The binder covers a surface of a YhcH/YjgK/YiaL family protein from Sporomusaceae that is made of strands, their neighboring loops and a short acidic helical stretch. A few hydrophobic side chains lie there among many polar and charged ones.

Target sequence: MFLSRIANLEQDKFILTDKLHTGLEYLSQADWAKIPDGRHEIDGRNYVIISTYTVEPQEDRQPEAHKKYIDIQYIIEGEELIGYADHSQAGELKEQLSDKDLYFYRSVDNETYLQVSAGSYAVFYPWDIHRPNCQSVAGAKVRKAVVKVLYTK

Starting binder, a 90-residue minibinder: SPLGVFPPEQGEVLRDFDRDINEAIRAIVRRNPDAKTDPAVLRDVQARIAGRVESFVANQYEFGVQLTDEQVAALKAAALEKLMAYLRSQ

All structures and binding effects here are model predictions, and experiments might show something different.

The starting binder works mostly through helix 2. Its R48, R52 and E54 meet the target between Y53 and R61, while its Y61, E62 and F63 reach target residues including I49, K148 and K100. Binder R31, on helix 1, pairs with target D60, and binder Q66, in a loop, hydrogen-bonds to the backbone of target D37 and R39. Each design mutates the running best, which is at first the starting binder.

Judged against the running best, the F63->Y variant's predicted hold on the target is neither firmer nor looser. On helix 2, phenylalanine rests against target K100, and tyrosine keeps that contact while also reaching target L102. The added reach brings no evident benefit, so F63 stays.

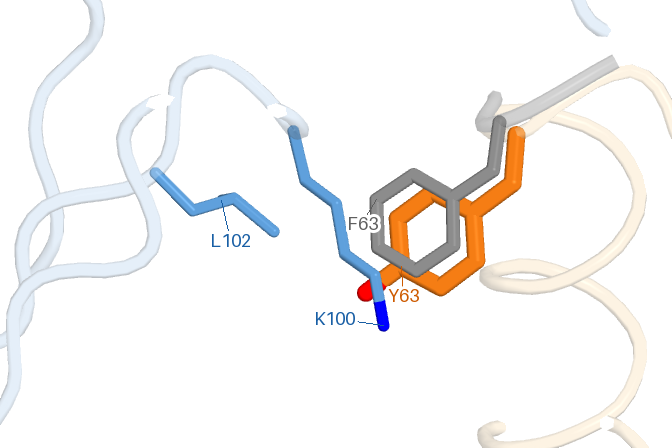
F63->Y is shown with target K100 and L102, the old side chain in gray, the new one in orange and target residues in blue. Dashes in these pictures mark polar contacts in a single prediction; the text goes by what most predictions agree on, which may be fewer bonds.

The binder carrying R48->M and E62->L is predicted to underperform the running best. Before mutation, these helix 2 residues lie against target P57 and K148 respectively, E62 forming a salt bridge. The variant cannot be placed reliably on the target. Losing charge on so polar a surface may be the cost, but neither mutation can be singled out.

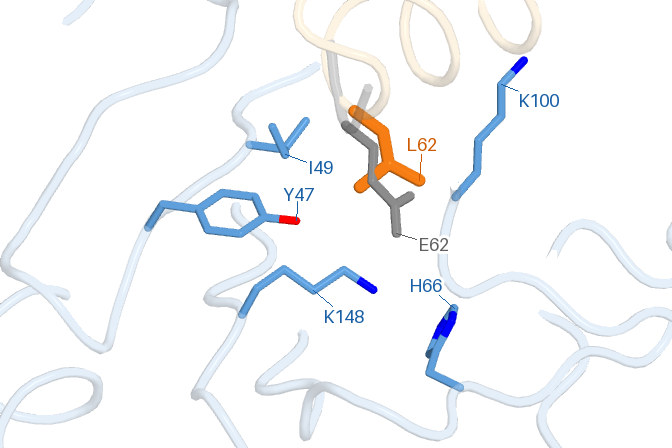
E62->L is shown with target Y47, I49, H66, K100 and K148.

Carrying P7->G and E54->D, the modelled complex appears about as stable as the running best. Binder position 7, in a loop, has no steady target contact either way. On helix 2, aspartate keeps glutamate's contact with target Y53 but, one carbon shorter, lacks its hydrogen bond to the backbone of target T54. That bond seems dispensable here, and neither mutation is kept.

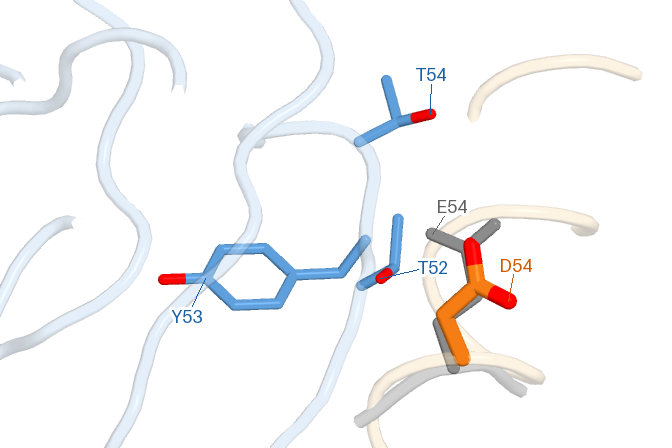
E54->D is shown with target T52, Y53 and T54.

With Y61->Q, the predicted hold is looser than that of the running best. The helix 2 tyrosine covers target D37, G38 and I49, whereas the glutamine variant has no dependable placement. A flexible polar amide is probably a poor substitute for a ring over glycine and isoleucine.

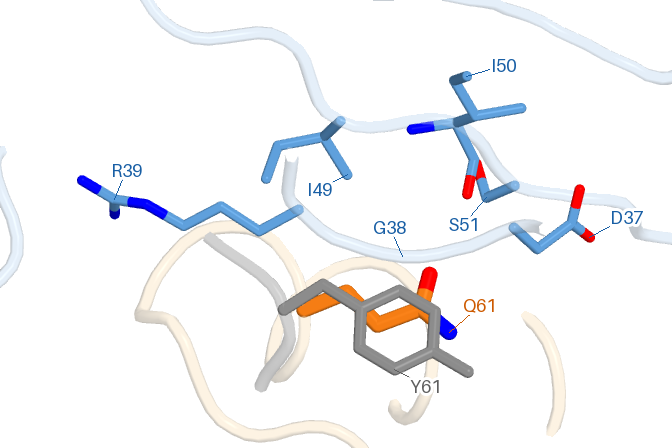
Y61->Q is shown with target residues including D37, G38 and I49.

The design carrying E23->W is expected to match the running best in binding. Neither side chain at this helix 1 position touches the target consistently, so the large ring apparently finds nothing to bury itself against. Elsewhere, binder R52 stops packing against target E56, without evident cost. The mutation is not kept.

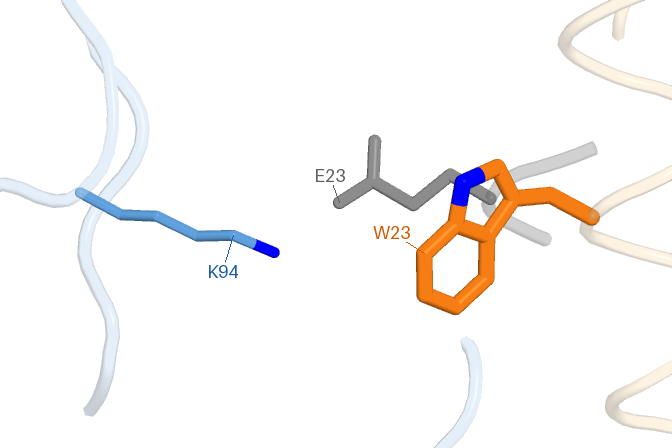
E23->W is shown with target K94.

Carrying Y61->D, the modelled complex appears far less stable than the running best. The ring that lies over target D37, G38 and I49 is gone, and the binder's position becomes uncertain. Aspartate offers little nonpolar surface and would bring negative charge near target D37, which may explain why it costs more than glutamine.

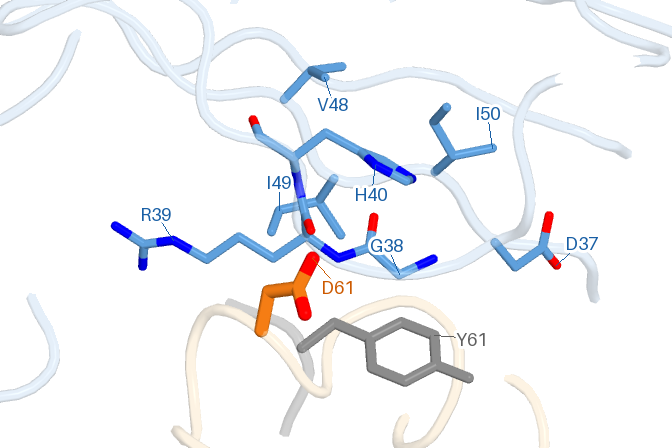
Y61->D, laid onto the earlier design's pose, is shown with target residues including D37, G38, R39 and I49.

Against the running best, the variant with R48->I and R52->N has a far looser predicted hold. On helix 2, R48 leans on target P57, and R52 forms a salt bridge with target E56, though close to the like charge of target R61. No trustworthy arrangement emerges for the variant. Shorter, neutral side chains plausibly serve this acidic stretch poorly, although their separate effects are unknown.

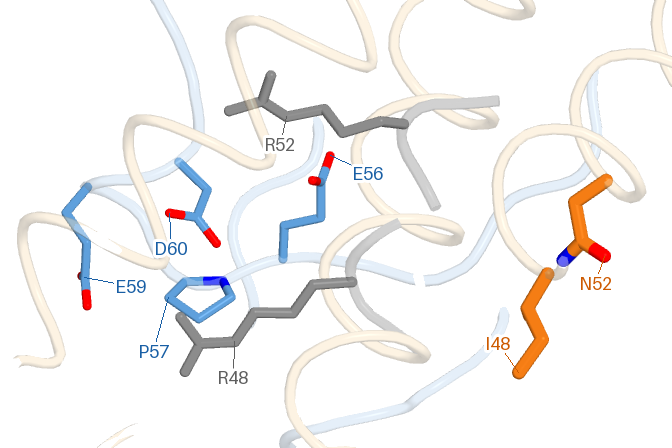
R48->I and R52->N, laid onto the earlier design's pose, are shown with target E56, P57, E59 and D60.

The binder carrying E23->Q matches the running best in predicted binding. Like the glutamate, the neutral amide makes no lasting target contact, and the packing of binder R52 against target E56 again lapses. The charge seems unimportant in this background, and E23 stays.

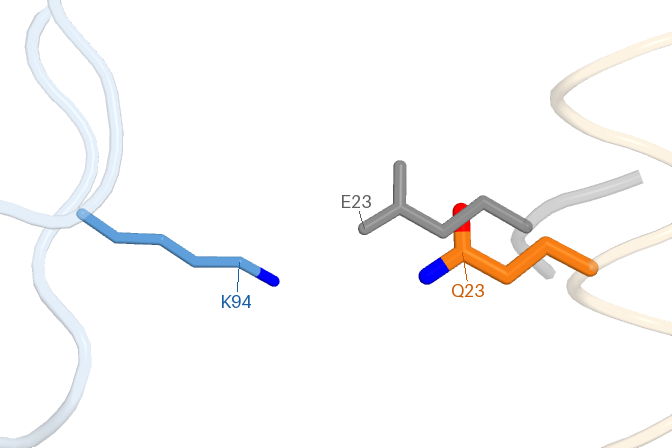
E23->Q is shown with target K94.

With E23->D, the computed complex appears as stable as the running best. Aspartate keeps the charge on a shorter side chain and likewise stays out of steady contact. Neither size nor charge has mattered at this position, and the starting binder remains the running best.

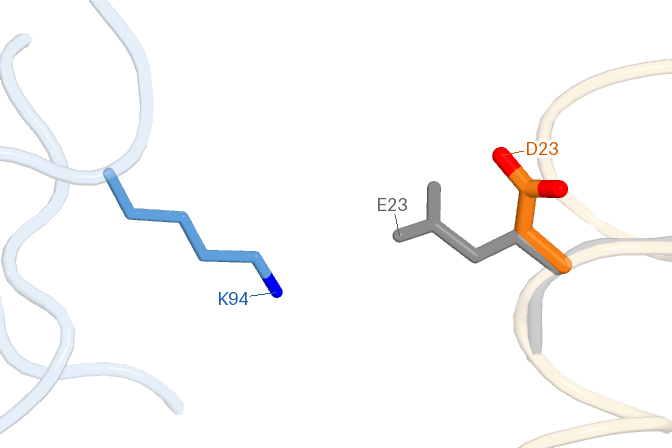
E23->D is shown with target K94.

Judged against the running best, the variant with E54->I and F63->Y has a looser predicted hold. The original residues engage target Y53, T54 and K100, while the variant's contacts cannot be assigned with confidence. Because F63->Y alone is neutral, suspicion falls on isoleucine, whose branched side chain cannot hydrogen-bond, though a joint effect remains possible.

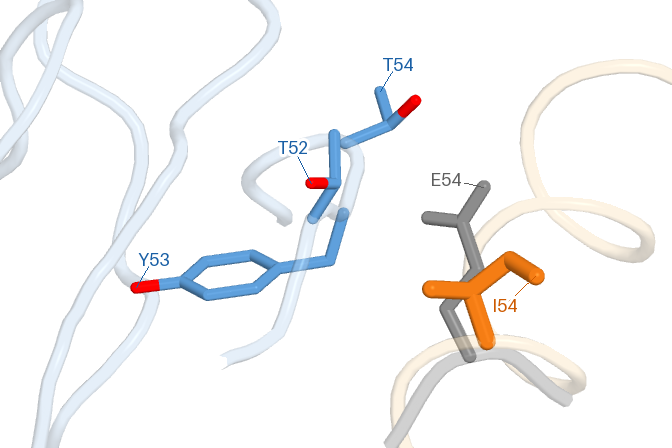
E54->I is shown with target T52, Y53 and T54.

The design carrying E54->H is predicted to underperform the running best. Glutamate's fit against target Y53 and the T54 backbone gives way to an unsettled binding mode. Since aspartate is tolerated without that hydrogen bond, while the histidine and isoleucine designs fall behind, negative charge may be what matters here.

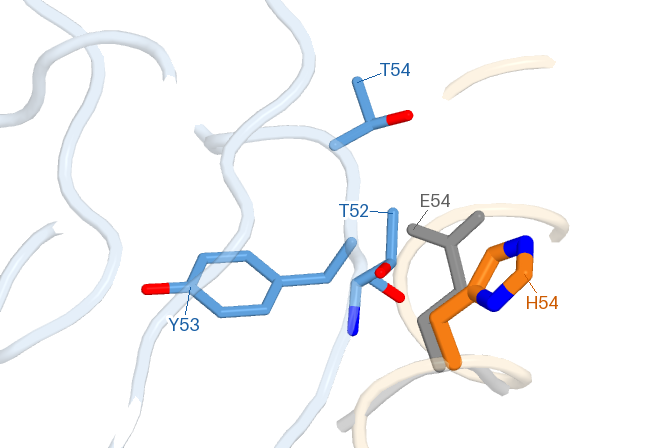
E54->H is shown with target T52, Y53 and T54.

Carrying A58->Q and Y61->L, the modelled complex appears far more stable than the running best. On helix 2, alanine only grazes target I49 and S51, whereas glutamine hydrogen-bonds to target S51 and N133 and lies against Y53. Leucine still covers target G38 and I49 but gives up D37. Elsewhere, binder E12 and R48 gain salt bridges with target K100 and E59 respectively, binder I28 meets target D60, and binder R52 loses its packing against target E56. Glutamine plausibly fills a polar gap while leucine preserves nonpolar cover, but the credit belongs to the pair. Both are carried forward.

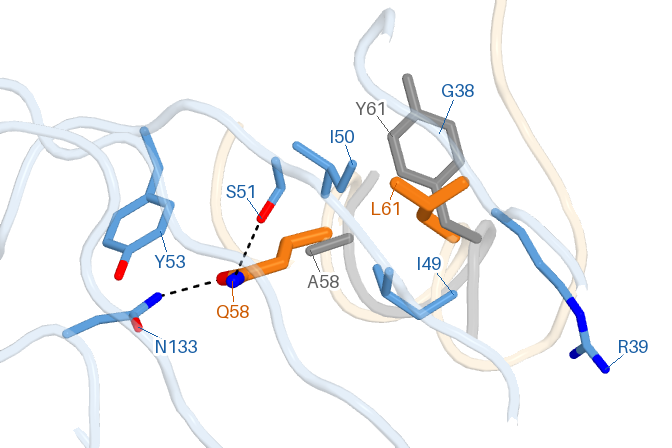
A58->Q and Y61->L are shown with target residues including G38, I49, S51, Y53 and N133.

Against this new running best, the R31->V variant's predicted hold is looser. From helix 1, arginine lies along target E59 and forms salt bridges with it and D60, while valine makes no steady contact. It seems to lack the length and charge this acidic stretch calls for, so R31 stays.

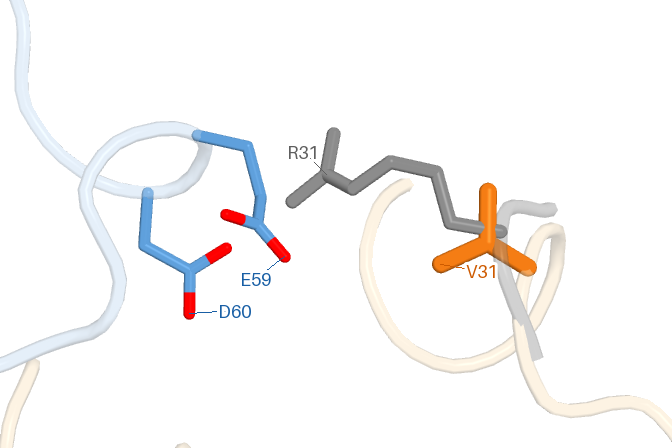
R31->V is shown with target E59 and D60.

The binder carrying N59->R is predicted to outperform the running best. The helix 2 asparagine scarcely reaches target F104, but arginine forms a salt bridge with target E64 and rests against L102. These gains apparently outweigh its closeness to positive target R61. Binder E62 also shifts its packing from target K148 to I49, and binder R52 loses both its salt bridge with target E56 and its proximity to target R61. The mutation is kept.

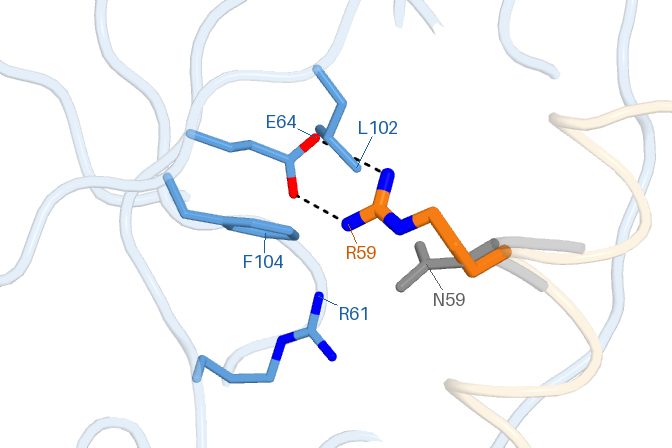
N59->R is shown with target R61, E64, L102 and F104.

With G51->A, the computed complex appears more stable than the running best. Glycine only brushes target E56, whereas alanine's methyl group settles against target T54 and E56. Alanine also favors helical structure, so it may both fill a small space and steady helix 2. It too is carried forward.

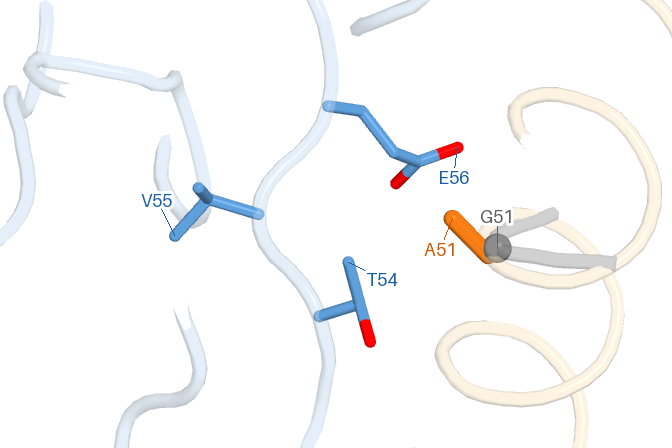
G51->A is shown with target T54, V55 and E56.

Judged against the running best, the R30->A variant's predicted hold is about unchanged. Unlike neighboring R31 on helix 1, this position has no steady target contact with either side chain, which fits the neutral result. R30 stays.

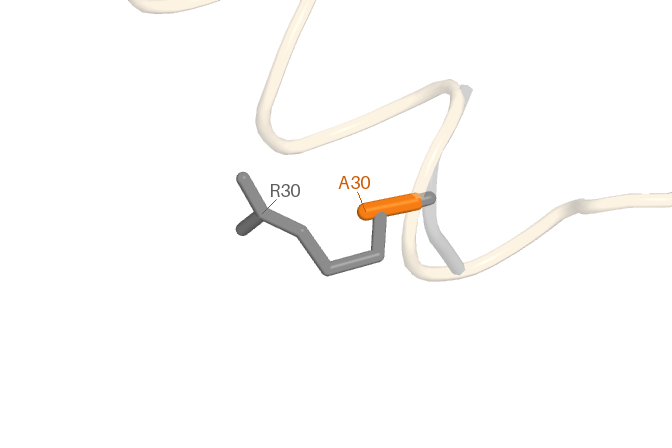
R30->A is shown, with no target residue close enough to be drawn.

The design carrying D44->E and A50->V is predicted to underperform the running best by a wide margin. Neither helix 2 position holds a target contact before or after, so the contacts do not explain the result. Branched valine might disturb the helix, but the mutations are not tested apart, and both are dropped.

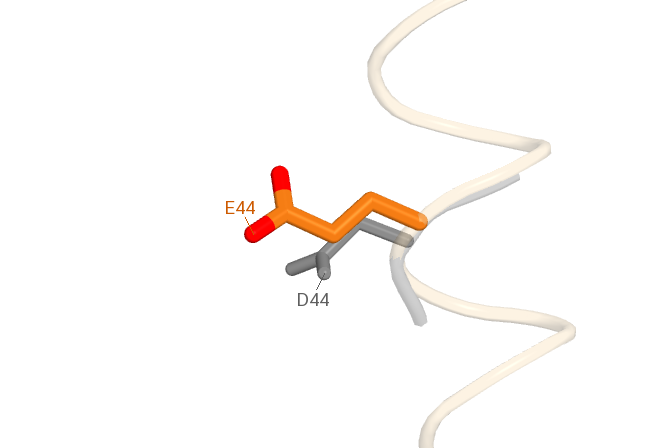
D44->E is shown, with no target residue close enough to be drawn.

Carrying R31->P and F63->R, the modelled complex appears less stable than the running best. Proline gives up arginine's contacts with target E59 and D60 and may distort helix 1. At binder position 63, arginine still touches target K100, but loses target L102 and sets like charges side by side. A new salt bridge between binder D16 and target K100 evidently does not compensate. Either mutation could be responsible, and neither is kept.

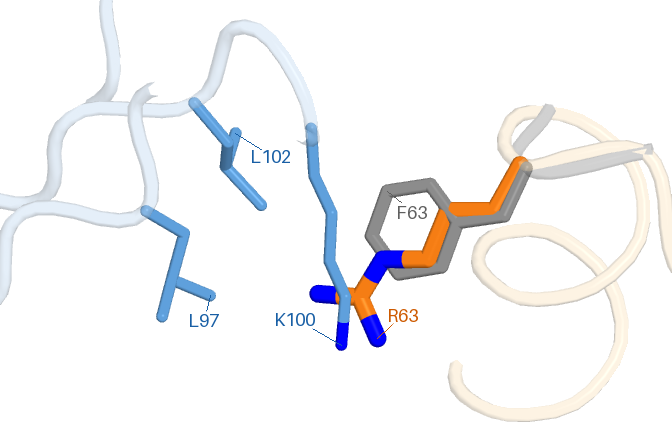
F63->R is shown with target L97, K100 and L102.

The best design overall combines G51->A, A58->Q, N59->R and Y61->L. It is predicted to bind far better than the start, with a confidently modelled interface.

Final sequence: SPLGVFPPEQGEVLRDFDRDINEAIRAIVRRNPDAKTDPAVLRDVQARIAARVESFVQRQLEFGVQLTDEQVAALKAAALEKLMAYLRSQ

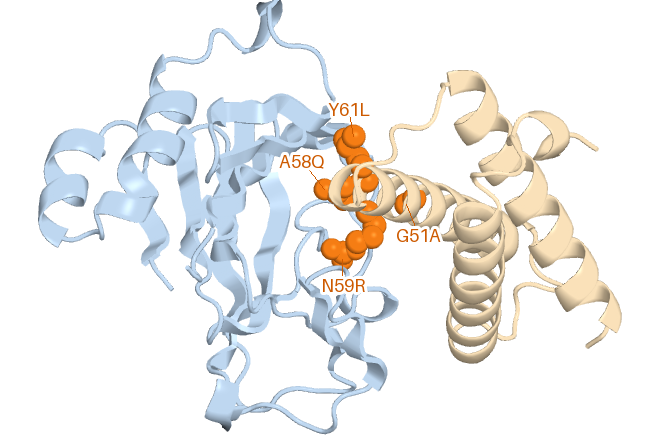
The whole final complex is shown with the target in pale blue, the binder in pale orange and side chains that differ from the start as orange spheres.

The predictions favor a binder whose helix 2 carries the interface. They favor alanine over glycine at 51, against target T54 and E56, an acidic residue at 54 beside target Y53, and arginine at 59 reaching target E64. Glutamine at 58, bonding to target S51 and N133, is favored together with leucine at 61 over target G38 and I49. Phenylalanine or tyrosine suits 63, near target K100 and L102. The target's acidic E59 and D60 are served by long, positive side chains at binder 31 and probably 48, though 48 is never mutated alone.

Binder positions 7, 23 and 30 look tolerant, but E23 pairs with target K94 in the final model, so its earlier tolerance may not carry over. The predictions argue against glutamine and especially aspartate at 61, giving up the acid at 54, shortening R31, replacing R48 and R52 together, and combining D44->E with A50->V, even though that pair makes no steady contact with the target.